# A minibinder for an HTH cro/C1-type domain-containing protein

Target sequence: MKDEGSGNRLGSYLRARRQLVSPAQAGLPPGGHRRVPGLRREEVALLAGISPDYYLRLERGRDKNPSPQVLESLARVLHLDDIERAYLLGLVAARPRAPRRKRPEHVPARVHELLAHLQIPAFVEGRAFDVLASNPMAVALSPRLRPGQNRLRSLLLDPEEQAFQQDWLKATADFVAALRTTIGDDIDNPRFVELVGELALSSERFRSLWARHDVRGLDGGTTTINHPVVGELRLHRDKLTIDDVILVLYYPDKDSDSDEKLRLLAALSLTESAGPAHDRSAGDPR

Starting binder: MTEEEEKREEKRYEAGRLLNELLYEFIDKKEEDPSIKGTTEEFIEFVLEYMKENGISLSIFDV

The two are predicted to dock like this:
């Protein structure tokens, strides 16, 4: 009897990860004709010290509670890093049943005030990459940073966002892996269920990346974008936790070409939002 | 929340759960069958075929 209602996230993850480990990485000779690029089931089982039949049952969801010793062996064989190892262990943990309705994420009033004071692009990001709030500089940088937008949806489905990203392939891979990490064992969360379902239906790139089962923290970093008005911008991105929300900041190296271009965007956004003859020092904040 | 809004939210959740599960099934099928390229059209057909075989109404997609 097949248990389709319980899901097979452990088995799917194991299968996806073994396809990413070459025989050379595992210390195996390249062998003859191979139908897949990674490790075969029997190779994983051999290296992990378990029977091929037992490993197959894990992949097919027929055995759902491997011992910690088996999980550690699989993590080693599959060359999982600390984040990937934690994800694997979390797949075996009990899964609480999530409510069926959305739970809105709240942005405190003082964070809205903070956004208004920042003179660099800044916005508040939800757990599923929803833009919950943003300042005028964020919107000047990109209209896809308006509240109500979703970063991952824009990245995968909006051709302007694809053109905006200098390395779109890397950006999609990083954000999908970060989504999977954020979901963790919270797989019944209505927002995550809705977003994954929409992207699965709409994006071949998403389906391909989801099949890899990559997990990744999306920490600070530097990215390059192709801005339609000011051209290339090299920006650092950092995420700051304030209370229960995440503030995302984009900023250039001081006195760089990108710094000058951001100042130009700020000036252009002020003329657009104010219209002619308004004194910015005396008017209402935007 | 109205009763109508609550039913719509439940349908979206049910649709999302189905798509999440079928994504894994489609990935498995693609691995086993080299003729499957993984296109959006193939995935939509896979979903529709599964729904037909299991008596699942298109109404979960609020159509």
């Amino acid at each position: 009897m097949k248990d389709e209602g319980s899901g097979n996230r452990l088995g799917s993850y194991l299968r996806a990860r073994r396809q990413l480990v070459s025989p050379a990485q595992a210390g195996l000779p390249p062998g003859g004709h191979r139908r897949v690029p990674g490790l075969r089931r029997e190779e994983v089982a051999l290296l992990a010290g378990i029977s091929p039949d037992y490993y197959l049952r894990l992949e097919r969801g027929r055995d759902k509670n491997p011992s910690p010793q088996v999980l550690e062996s699989l993590a080693r064989v599959l060359h999982l890093d600390d984040i990937e190892r934690a994800y694997l262990l979390g797949l075996v943990a009990a899964r609480p049943r999530a409510p069926r309705r959305k739970r809105p994420e709240h942005v405190p009033a003082r964070v809205h005030e903070l956004l208004a004071h920042l003179q660099i692009p800044a916005f508040v990001e939800g757990r599923a990459f929803d833009v919950l709030a943003s300042n005028p500089m964020a919107v000047a940088l990109s209209p896809r940073l308006r509240p109500g937008q979703n970063r991952l949806r824009s990245l995968l489905l909006d051709p302007e966002e694809q053109a905006f990203q200098q390395d779109w392939l890397k950006a999609t891979a990083d954000f999908v892996a970060a989504l999977r990490t954020t979901i963790g064992d919270d797989i019944d969360n209505p927002r995550f269920v809705e977003l994954v379902g929409e992207l699965a239906l709409s994006s071949e790139r998403f389906r391909s990346l989801w099949a890899r089962h990559d997990v990744r923290g999306l920490d600070g970093g530097t990215t390059t974008i192709n801005h339609p008005v000011v051209g290339e911008l090299r920006l650092h991105r950092d995420k700051l936790t304030i209370d229960d929300v995440i503030l995302v900041l984009y900023y250039p190296d001081k006195d760089s070409d990108s710094d000058e271009k951001l100042r130009l965007l700020a000036a252009l956004s002020l003329t657009e939002s104010a219209g002619p003859a308004h004194d910015r020092s005396a008017g209402d904040p935007r | 929340m109205t009763e109508e809004e609550e039913k719509r939210e439940e349908k979206r959740y049910e649709a999302g759960r189905l798509l999440n599960e079928l994504l894994y099934e489609f990935i498995d099928k693609k691995e086993e069958d080299p003729s499957i390229k993984g296109t959006t059209e193939e995935f939509i057909e896979f979903v529709l075929e599964y729904m037909k075989e299991n008596g699942i109404s298109l109404s979960i997609f609020d159509v």

All structures and binding outcomes described here come from computation; none is measured.

## The binder's first helix

The first design combines Y24R and I27F. The binder's Y24 lies against target S12, W210 and H213 and hydrogen-bonds to R180 and W210, while I27 rests on target A211. The pair is far inferior by the score, and no reliable complex emerges. An arginine near target R180 may be repelled, or the phenylalanine may be too bulky.

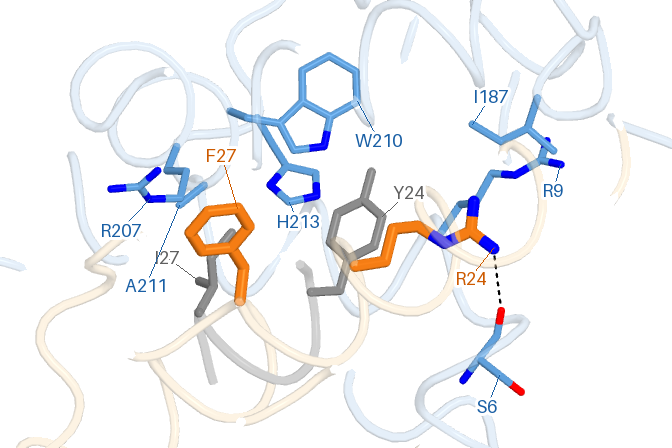
Y24R and I27F near target W210, A211 and H213, with old side chains in gray, new ones in orange and target residues in blue. Throughout, dashed lines are the polar contacts of just the one model drawn; some don't hold up in repeat predictions, and the text doesn't count them.

Returning to the start, F26R replaces a ring that only grazes target R207. This is a much poorer predicted binder, with no settled placement. Positive charge beside R207 could be responsible, as could the loss of packing within the binder.

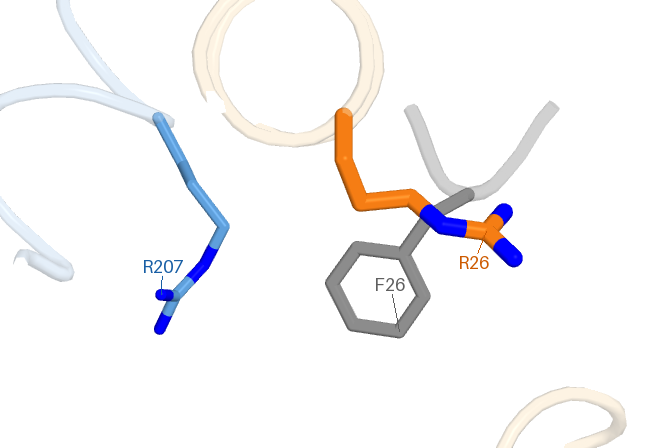
F26R, overlaid on the earlier pose, beside target R207.

R17H alters an arginine that forms a salt bridge with target D188 and leans on V193. It underperforms in silico. Histidine touches both residues but makes no salt bridge, which suggests that arginine's reach and charge matter here.

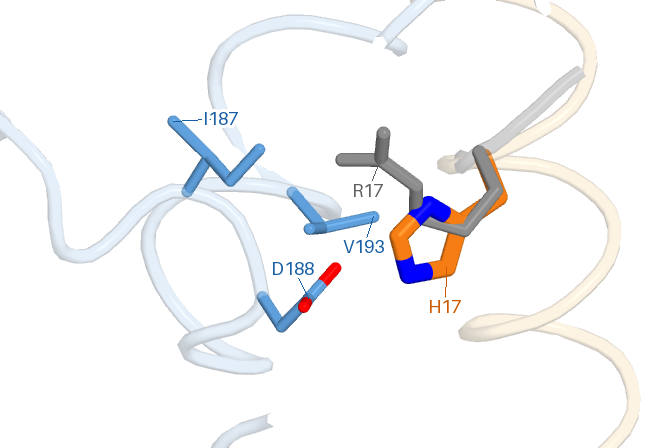
R17H with target I187, D188 and V193.

## Around target R207

Y24R now comes with T39I and F43Q. Besides the tyrosine, these replace loop residue T39, whose backbone hydrogen-bonds to target R207, and F43, which sits on target A200, L201 and R207 from the second helix. The set is computed to be strongly unfavorable and gives no trustworthy pose. Glutamine may suit that largely nonpolar patch poorly, though any of the mutations could contribute.

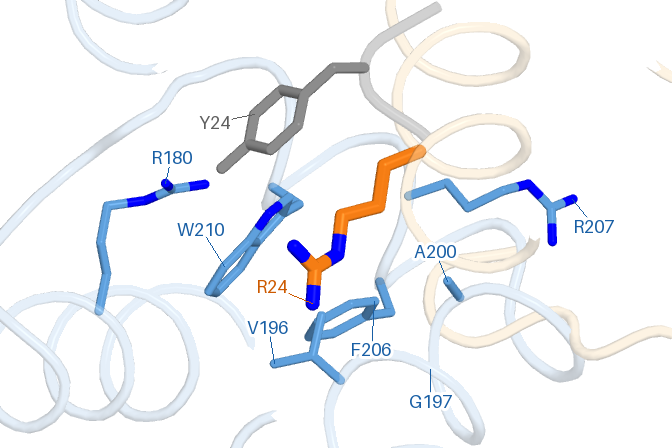
Y24R, overlaid on the earlier pose, with target R180, R207 and W210.

G16A and F43Y each add a little bulk, one where the first helix skims target V193 and G197, the other on the A200 and L201 patch. The design falls far below the start by the score, and its docking is uncertain. Either the added methyl or the added hydroxyl may lack room.

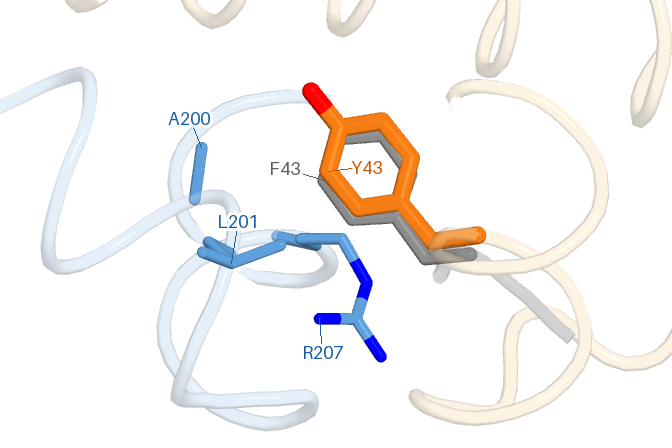
F43Y with target A200, L201 and R207.

## The edges of the interface

K30M changes a first-helix lysine that has no lasting contact with the target. The result is a better predicted binder and becomes the best design so far. Methionine makes no steady contact either, but binder F26 now settles on target R207 and I27 on W210, while Y24 loses its hydrogen bond to W210 and its contact with H213. The benefit is presumably indirect, perhaps a change in how the helix sits.

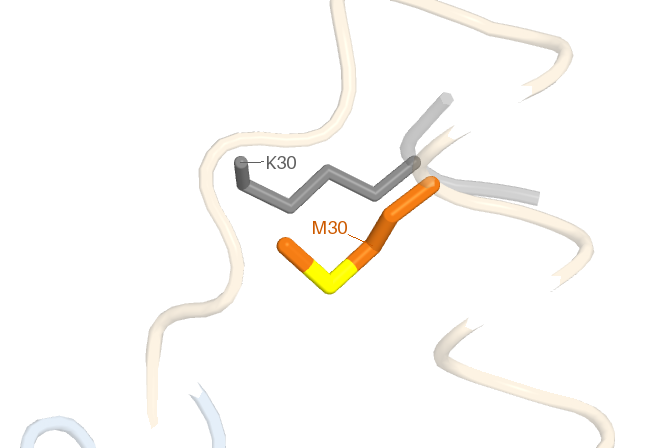
K30M, with no target residue near enough to show.

On that background come Y24H, E32M and I44L. Binder Y24 here touches target R9 and S12 and hydrogen-bonds to R180, E32 has no stable partner, and I44 brushes target L201. The score is essentially unchanged, so the mutations are not kept. H24 only skims target G5 and S12, and the other positions behave as before, hinting that the tyrosine's contacts are dispensable.

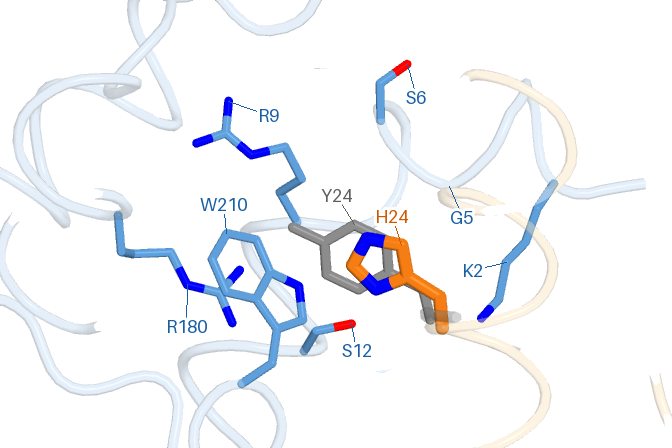
Y24H among target G5, R9, S12, R180 and W210.

E10F and E32K replace first-helix glutamates, neither in regular contact with the target. This design is inferior by the score. F10 reaches target P99, K32 finds no partner, and binder Y24 regains target H213, but binder R12 now lies close to target K102. That repulsion, or the binder's more positive overall charge, may outweigh the added packing.

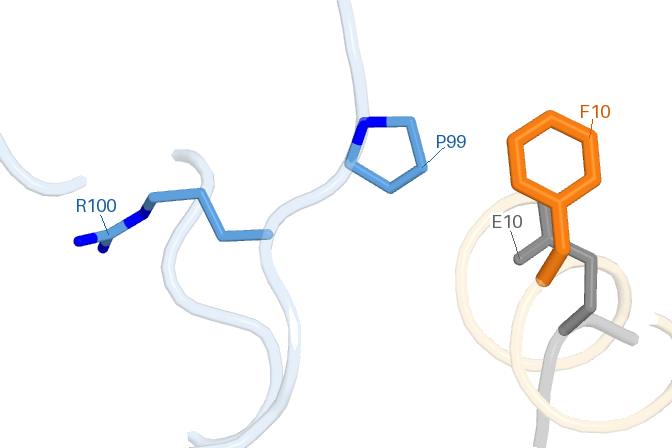
E10F beside target P99 and R100.

## The middle of the first helix

L23D and D28L act on a leucine nestled against target A200, R207 and W210 and an aspartate paired with target R15. Together they underperform badly in silico, leaving no credible binding mode. Burying a carboxylate and giving up a salt bridge are both plausible costs, and this design cannot separate them.

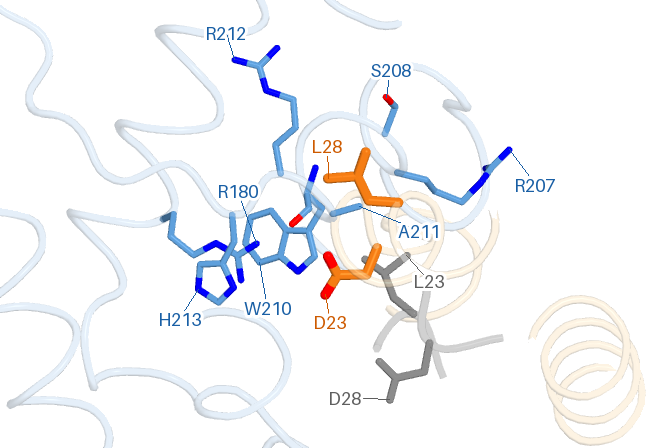
L23D and D28L, overlaid on the earlier pose, with target R207, W210 and A211.

Next are N20W and T39S. Binder N20 hydrogen-bonds to the backbone of target V193 and touches V196, while T39 holds target R207 through its backbone. The pair is computed to be favorable, and both mutations join K30M in the best design so far. W20 spreads across target I183, I187, V193, V196 and W210, and S39 keeps the backbone bond. Binder Y13 gains a hydrogen bond to target D188, and Y24 trades R180 for packing and a hydrogen bond with W210. Filling the hydrophobic pocket is the likely gain, although the serine changes at the same time.

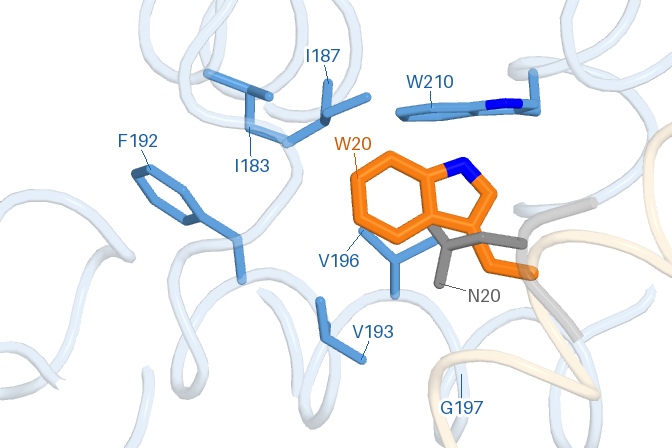
N20W with target I183, I187, F192, V193, V196 and W210.

W20F puts a smaller ring into that same pocket. It is a poorer predicted binder, so tryptophan stays. Phenylalanine keeps target V193, V196 and W210 but no longer reaches I183 or I187, and a new contact between binder Y24 and target R9 does not compensate. With the position isolated, the larger ring's reach does appear to matter.

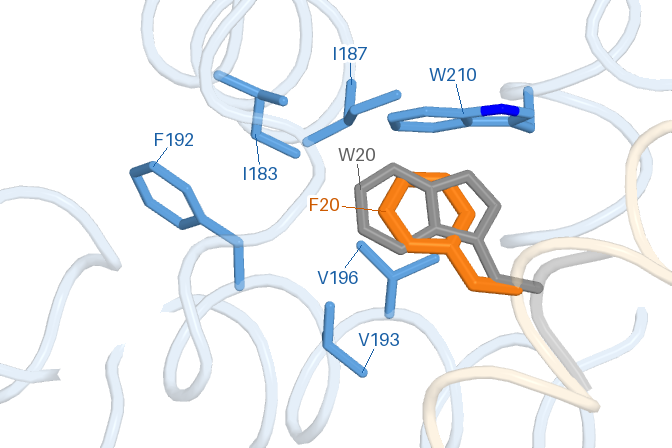
W20F with target I183, I187, V193, V196 and W210.

## Aromatic contacts across the site

Y24N and F43I remove the binder's rings from target W210 and from the A200, L201 and R207 patch, respectively. By the score the design is greatly inferior, and the binder adopts a different pose. N24 still hydrogen-bonds to W210, whereas I43 touches only L201. A lost anchor on the second helix is a reasonable but unproven explanation.

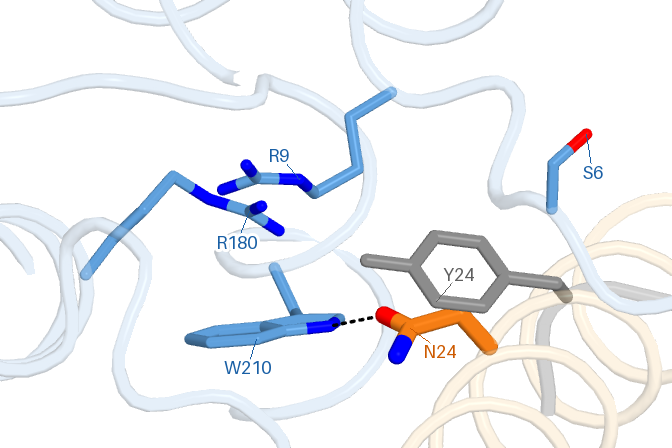
Y24N with target R9, R180 and W210.

R12E, G16Q and R17Y run along the first helix. Binder R12 pairs with target E194, G16 passes lightly over V193 and G197, and R17 bridges to D188, rests on V193 and bonds to the I187 backbone. The trio is computed to be highly unfavorable, and the complex cannot be placed with confidence. Losing the salt bridges, setting an acid opposite E194 and crowding the glycine's position could all play a part.

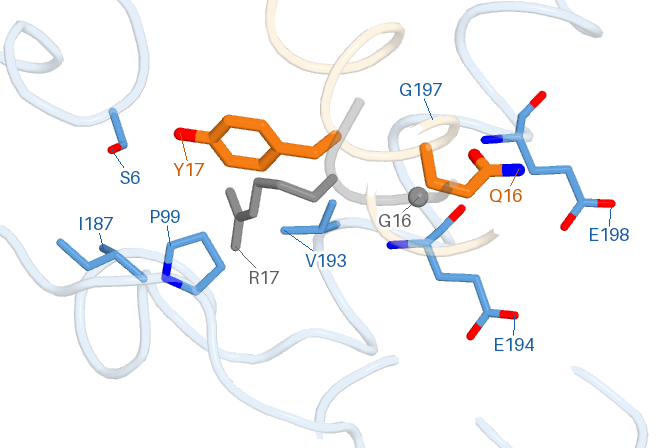
R17Y and G16Q near target I187, V193, E194 and G197.

Y13F removes the hydroxyl from a ring that lies on target R100, P190 and V193 and hydrogen-bonds to D188. The design performs about equally in silico and is not adopted. F13 contacts target P99, D188, P190 and V193, so the ring alone seems sufficient.

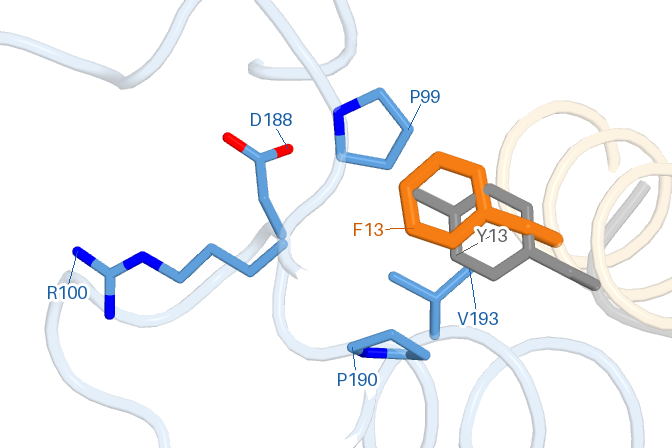
Y13F with target P99, R100, D188, P190 and V193.

W20F returns alongside F26L, shrinking both the binder's pocket-filling tryptophan and the ring that lies on target R207. This is a far poorer predicted binder, without a dependable pose. Since W20F alone costs less, F26L probably adds to the damage, and the earlier F26R result also points to a role for that ring.

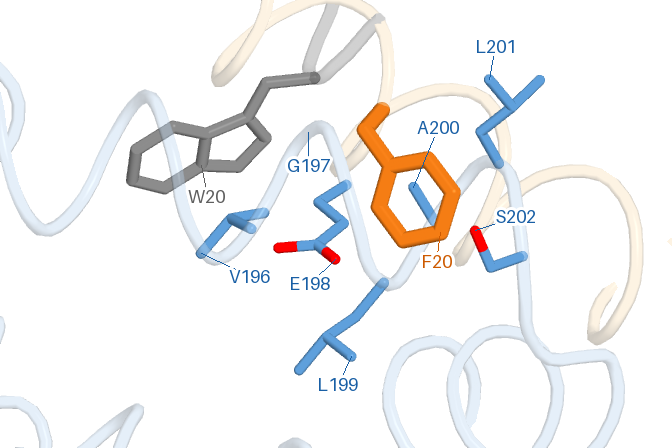
W20F, overlaid on the earlier pose, near target V196, G197 and A200.

Y13F is then combined with E21N and Y24D. Binder Y13 has the contacts around target P190 described above, E21 has no consistent partner, and Y24 packs against and hydrogen-bonds to target W210. The combination outperforms the best design so far in silico and replaces it. F13 lies on target R100, P190 and V193, N21 stays free, D24 keeps the bond to W210, and binder L23 gains target F206. As Y13F alone is neutral, the gain may come from E21N, Y24D or the mutations acting together. Aspartate could suit the nearby target arginines, though it forms no salt bridge.

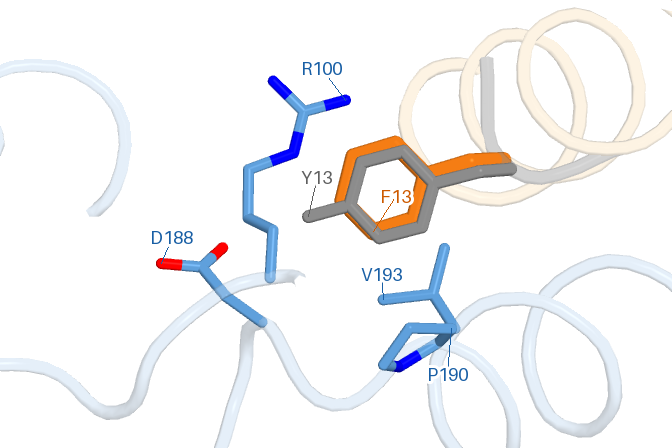
Y13F with target R100, D188, P190 and V193.

## What the target asks of a binder

That last design is the best overall, carrying Y13F, N20W, E21N, Y24D, K30M and T39S. It is a far better predicted binder than the start, and its interface is modelled with confidence.

Final binder: MTEEEEKREEKRFEAGRLLWNLLDEFIDKMEEDPSIKGSTEEFIEFVLEYMKENGISLSIFDV

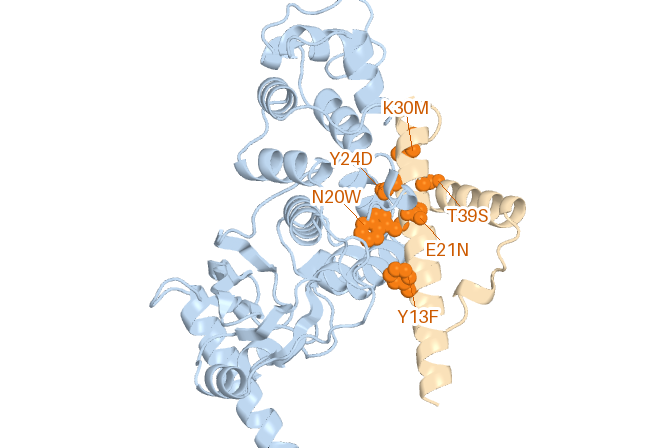
The final complex, with the target pale blue, the binder pale orange and side chains that differ from the start as orange spheres.

The predictions favor a hydrophobic face on the binder's first helix. Tryptophan at 20 fills the pocket of target I183, I187, F192, V193, V196 and W210 more fully than phenylalanine. Binder L19, L23 and I27 extend that face from target G197 to A211, and F43 covers A200, L201 and R207. Position 13 accepts either phenylalanine or tyrosine against target P190, and methionine is preferred to lysine at 30 despite making no steady contact.

Around this core, the favored design has arginine at 17 for target D188, acids at 28 and 31 for R15, and a hydrogen-bond acceptor at 24 for W210, where a ring is unnecessary. The backbone of binder residues 38 and 39, together with T40, holds target R207.

The predictions argue against shrinking W20, giving up the salt bridge at 17 or replacing F26. Designs with a larger residue at 16, aspartate at 23, arginine at 24 or a substitute for F43 also fare badly, but these warnings are less certain because each change appears only alongside others.